# Side-chain swaps in a nanobody against a bacterial stress protein

The target is an Asp23/Gls24 family envelope stress response protein from Streptomycetaceae, possibly just one domain of it.

Target sequence: MRQPAQRASSREMSVLARTTAGGAALAVPGVVDLQPGLLDAVAQVSGGLLPGRVPGVTTRVLDGVLHVDVQFRAAADHRVLDVARAVRTAVTAEVRERTGHQRVVVHVLVTDAGV

Starting nanobody: QVQLQESGGGLVQPGSSLRLSCAASGFTFSDYIMHWVRQAPGKGPEWVSIITMSGLYANYATSVKGRFSISRDNPSKTLYLQMNSLRPEDSAVYYCARQPPNSYSSGNHLNALDYRGQGTQVTVSS

Predicted structure:
């Protein structure tokens, strides 16, 4: 028997969302790598308790909306804004598909674009 | 069991095109990010390309951008690499490889991979 897709926030959905988002971001032209932020650093210090961490990616559910934060370094030969938009589109599409959660908002932060 | 079987390699002249295929079995293909990796004689493996689970987004090593195109067909569990404008430095054994859903690696795609096929030889020679 196949269980219904996980559409509400859960620990398993959050792990799946983070790993999916990381993979999707890395597949976008102009993304060099994921970059951990301050929140990742704090979680890492306490986060031996957080399996499924993806440095540079955090998730939270607010009012039924899955918020995904992605921090990455952009290649110097790409327009930062174009890369950021592509990351938002790719992560949104892949996370919706993988998790079944339709209300997804992706926030991007580019840390090393050389603009 | 998990199998990835590459085909479509061969001996070609510079400027030629080849299309590689990779047949997957023994796992849910659509759950995996897929990659191509190549290895020339006497060298370490070199990452070539990545494609998302949906097949909608792809990225490439700088050395092959604009010449190579990765694609996938999830119903047929097949990964492809279209290689155009082939150069002698493209000569290598080409492997398809999968990235598990719970895997990542900052800065080095090779460290995120858990399985590779046996490879297919591509030789570009005058």

Every structure and change in binding described here is computed, not measured. Residues are numbered sequentially along each chain, without an antibody scheme.

The starting binder sits mainly against two helical stretches of the target. Along one, its Ile33, Ile50 and Pro101 meet target Gly23, Ala27 and Thr19, respectively. Along the other, its Thr52 and Ser54 hydrogen-bond to target Glu94, while its Asp31 forms a salt bridge with target Arg98. Each mutant is made from the best binder so far, called the parent sequence.

1. The first mutant has tyrosine in place of Ile50, a CDR2 residue resting on target Ala27. It is predicted to perform far worse than the parent sequence and is dropped. No reliable pose emerges, perhaps because the ring is too bulky here.

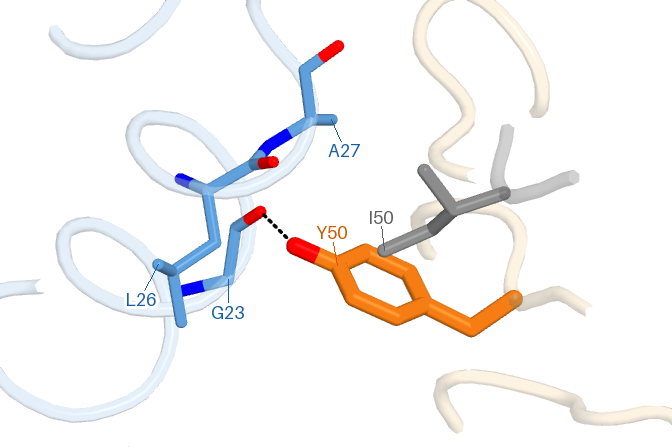
Tyrosine (new, orange) in place of Ile50 (old, gray), with target Gly23, Leu26 and Ala27 (blue). Only one of the repeated predictions is pictured each time, with dashes for its possible hydrogen bonds; some don't hold up in repeat predictions, and the text doesn't count them.

2. Tyrosine goes in place of Ser54, which hydrogen-bonds to target Glu94, and valine in place of CDR3's His109, which grazes target Leu26. The complex is expected to form far less readily, so the parent stays. The pose is uncertain, but losing serine's small hydrogen-bonding side chain may matter.

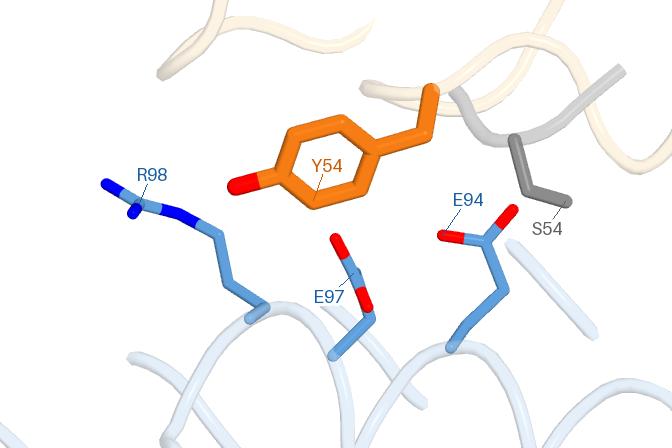
Tyrosine in place of Ser54, with target Glu94, Glu97 and Arg98.

3. This mutant has threonine in place of CDR1's Ile33, which covers target Gly23, and aspartate in place of Ser54, a partner of target Glu94. In the prediction, the pair appears to compromise binding severely and is discarded. No dependable pose results; aspartate may repel the glutamate.

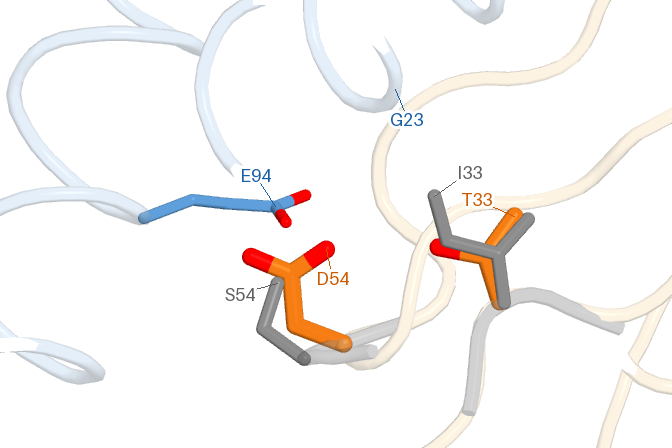
Aspartate in place of Ser54 and threonine in place of Ile33, with target Gly23 and Glu94.

4. Phenylalanine goes in place of Thr52, which hydrogen-bonds to target Glu94, and valine in place of CDR3's Pro101, which touches target Thr19 and Arg98. Predicted performance falls far below that of the parent, which stays. The binder cannot be placed confidently; crowding or a loosened loop could be responsible.

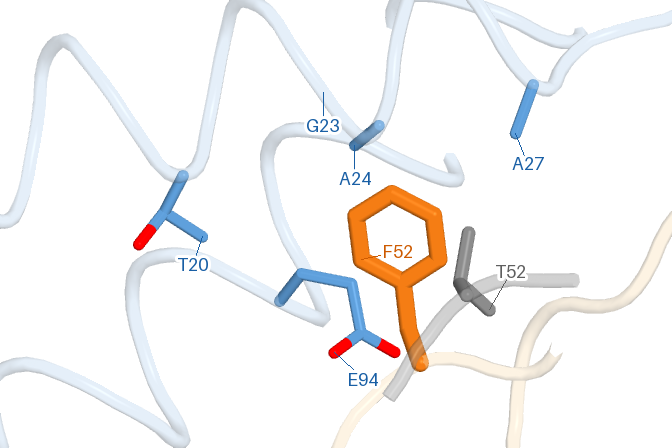
Phenylalanine in place of Thr52, with target Ala24, Ala27 and Glu94.

5. The swap is phenylalanine in place of CDR2's Met53, which lies against target Arg98. The complex is expected to form more readily, and this mutant becomes the parent sequence. The ring keeps that contact and adds target Thr20, probably helping by spanning both helices.

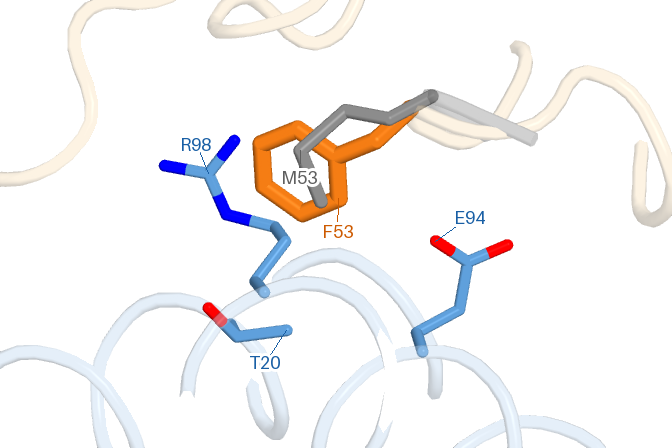
Phenylalanine in place of Met53, with target Thr20, Glu94 and Arg98.

6. Serine goes in place of Thr52, now touching target Ala24 and Glu94, and arginine in place of Phe53, which meets target Thr20 and Arg98. The pair appears to weaken modelled binding and is dropped. Serine loses the hydrogen bond to Glu94. Arginine forms a salt bridge with that glutamate but lies near Arg98, where like charges may repel.

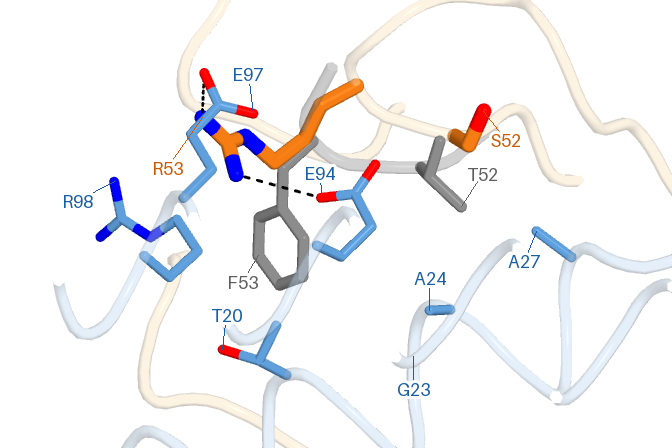
Arginine in place of Phe53 and serine in place of Thr52, with target Thr20, Glu94 and Arg98.

7. This mutant has histidine in place of Thr52, a partner of target Glu94, and threonine in place of CDR3's Tyr104, which hydrogen-bonds to the target backbone at Thr19 and Gly23. It is predicted to perform far worse, so the parent stays. No convincing pose is found; threonine may lack tyrosine's reach, or histidine may fit poorly.

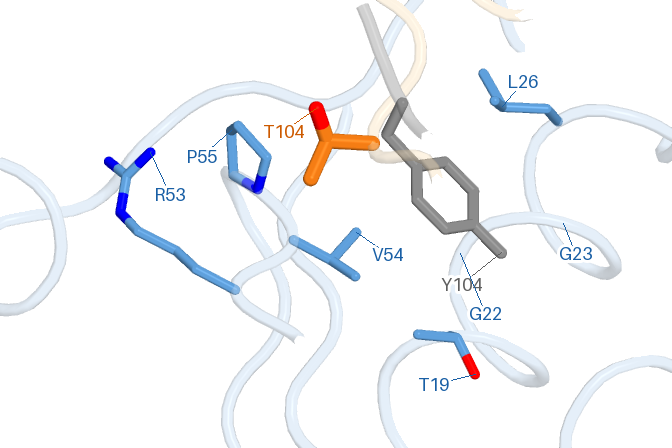
Threonine in place of Tyr104, laid onto the parent's pose, with target Thr19, Gly23, Leu26 and Val54.

8. Leucine goes in place of Ile50, now on target Leu26 and Ala27, and tryptophan in place of Phe53, on target Thr20 and Arg98. The complex is expected to form more readily, and both swaps carry forward. Leucine retains only Ala27 and binder Asn59 loses its contacts, but tryptophan adds target Gly23, Ala24 and Glu94, which may outweigh those losses.

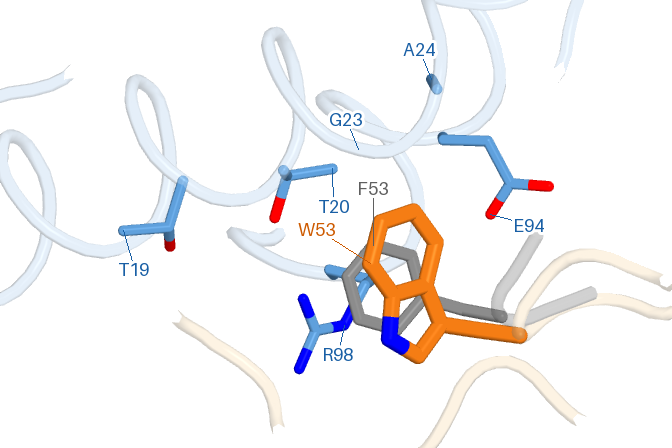
Tryptophan in place of Phe53, with target Thr20, Gly23, Ala24, Glu94 and Arg98.

9. The swaps are valine in place of Ile33, over target Gly23, and glycine in place of CDR3's Ser105, which brushes target Leu26. Together they appear to compromise predicted binding, and the parent stands. Glycine only skims target Asp33, and the shorter valine has no lasting contact, a possible cause.

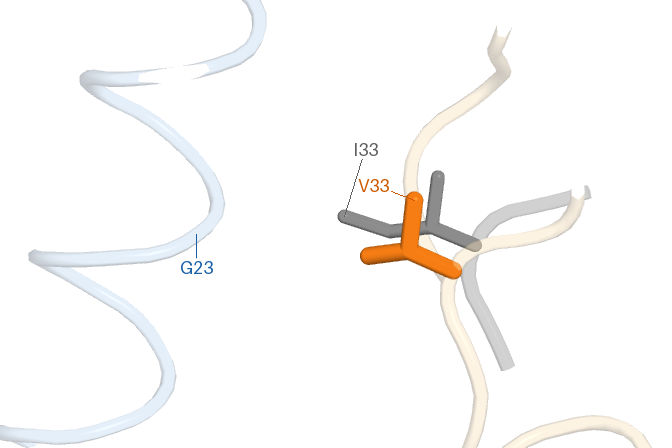
Valine in place of Ile33, with target Gly23.

10. Methionine goes in place of Thr52, hydrogen-bonded to target Glu94, and arginine in place of CDR2's Tyr57, which lies along target Thr89, Ala90, Ala93 and Glu94. The mutant is predicted to perform far worse and is dropped. Methionine touches target Ala24, Ala27 and Glu94, and arginine pairs with Glu94, but these gains apparently cannot replace threonine's hydrogen bond and the ring's broad packing.

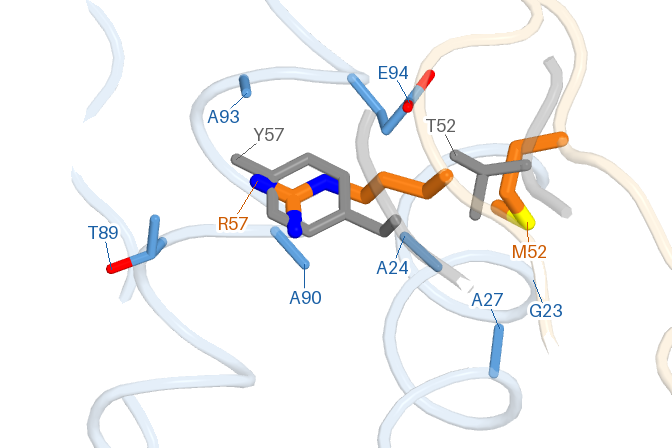
Arginine in place of Tyr57 and methionine in place of Thr52, with target Ala24, Ala90, Ala93 and Glu94.

11. This mutant has valine in place of Thr52, the hydrogen-bond partner of target Glu94. Its complex is expected to form less readily, so threonine stays. Valine is similar in shape and touches Glu94 but has no hydroxyl, suggesting that the hydrogen bond itself matters.

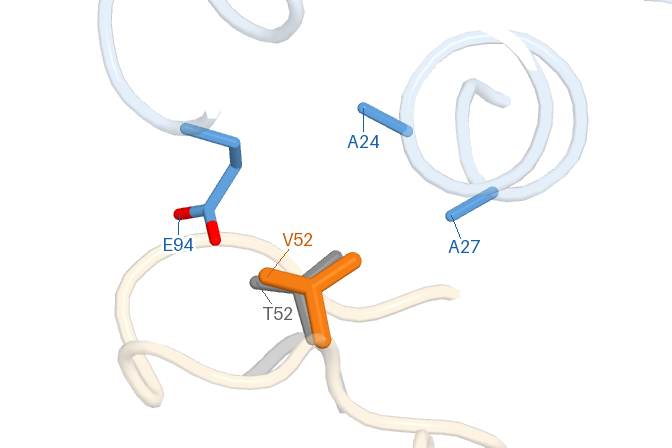
Valine in place of Thr52, with target Ala24, Ala27 and Glu94.

12. Phenylalanine goes in place of Trp53, which spans both target helices, and glycine in place of Ser105, lightly touching target Leu26. The pair appears to boost predicted binding and joins the parent sequence. Phenylalanine meets target Thr19, Thr20, Gly23 and Arg98, while glycine grazes target Asp33 and Leu34. Binder Ser30 and Leu56 also gain contacts, so the nanobody may settle more snugly.

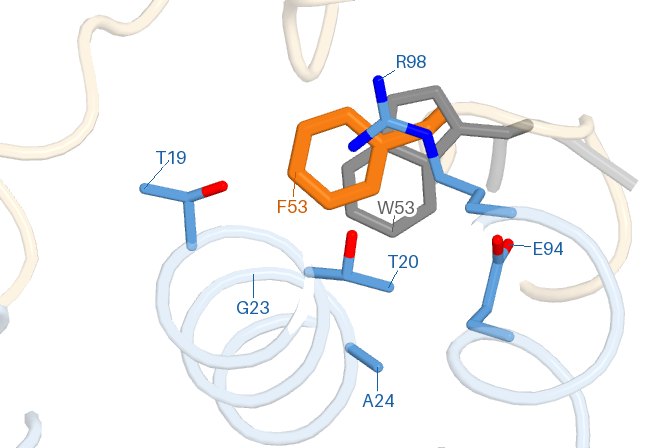
Phenylalanine in place of Trp53, with target Thr19, Thr20, Gly23 and Arg98.

13. The swaps are threonine in place of Phe53, which bridges the helices, and lysine in place of CDR2's Leu56, on target Ala93, Glu94 and Glu97. Predicted performance is far worse, and neither is kept. Threonine hydrogen-bonds to target Arg98 and lysine forms a salt bridge with Glu97, but packing shrinks and binder Tyr104 releases target Thr19, probably the greater cost.

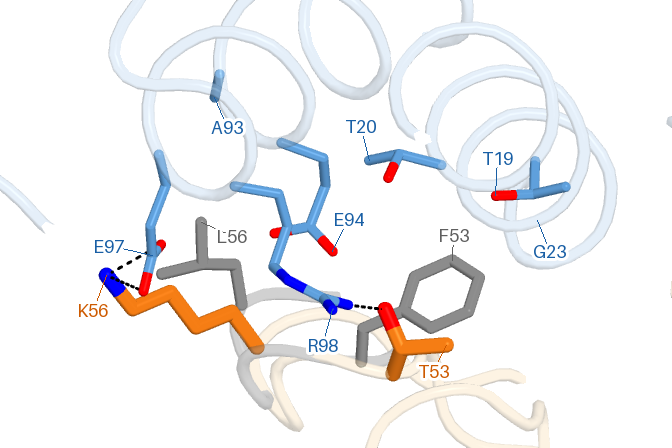
Threonine in place of Phe53 and lysine in place of Leu56, with target Thr19, Ala93, Glu97 and Arg98.

14. Valine goes in place of Ile33, over target Gly23, and methionine in place of Phe53, on target Thr19, Thr20, Gly23 and Arg98. The complex is expected to form more readily, making this the parent sequence. Valine holds Gly23 this time, methionine keeps the ring's other partners, and binder Ser54, Leu56 and Asn59 gain contacts. The contrast with mutants 5 and 9 suggests that these swaps depend on their surroundings.

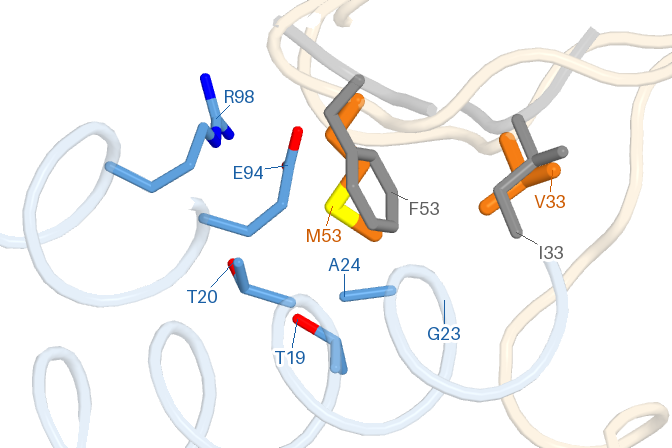
Methionine in place of Phe53 and valine in place of Ile33, with target Thr19, Thr20, Gly23 and Arg98.

15. This mutant has lysine in place of Leu56, on target Ala93, Glu94 and Glu97, and phenylalanine in place of Tyr57, on target Ala90, Ala93 and Glu94. The pair appears neutral for predicted binding, so the parent stays. Both positions lose Glu94, which lysine's salt bridge to Glu97 may offset.

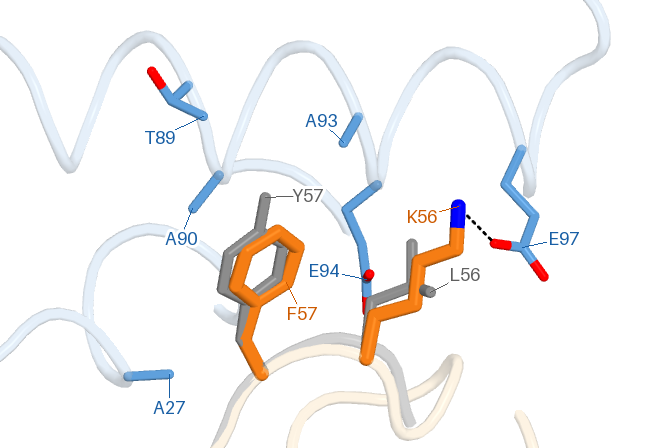
Phenylalanine in place of Tyr57 and lysine in place of Leu56, with target Ala90, Ala93, Glu94 and Glu97.

The best design is mutant 14, predicted to bind far better than the start, with a confidently modelled interface. It differs by Val33, Leu50 and Gly105, with position 53 back at methionine.

Final sequence: QVQLQESGGGLVQPGSSLRLSCAASGFTFSDYVMHWVRQAPGKGPEWVSLITMSGLYANYATSVKGRFSISRDNPSKTLYLQMNSLRPEDSAVYYCARQPPNSYGSGNHLNALDYRGQGTQVTVSS

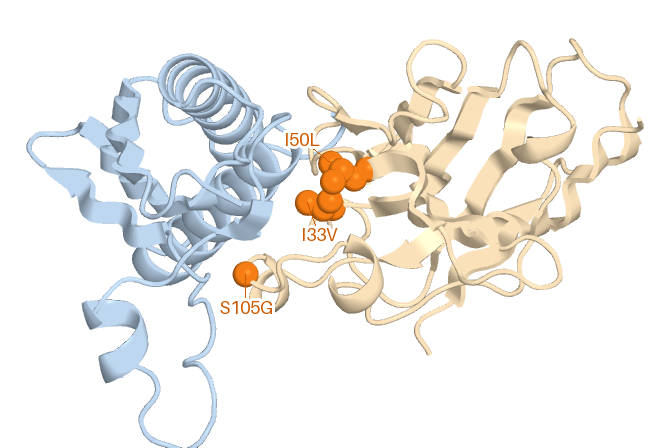
The final complex, with the target pale blue, the binder pale orange and side chains that differ from the start as orange spheres.

The predictions favor a binder that surrounds target Glu94 and Arg98. Small hydroxyl side chains at binder positions 52 and 54, particularly threonine at 52, hydrogen-bond to the glutamate, while binder Asp31 pairs with the arginine. Position 53 suits a sizeable hydrophobic residue reaching both helices, whether methionine, phenylalanine or tryptophan, with the preference apparently set by context.

The favored designs also cover the target's small helical residues with aliphatic side chains at binder positions 33, 50 and 56 and aromatic rings at 57 and 104. The predictions argue against tyrosine at 50 and valine at 52. Less directly, because those swaps come in pairs, they discourage bulk at 52 or 54, acid at 54, and arginine or threonine at 53. No mutant that trades packing for a new salt bridge improves predicted binding.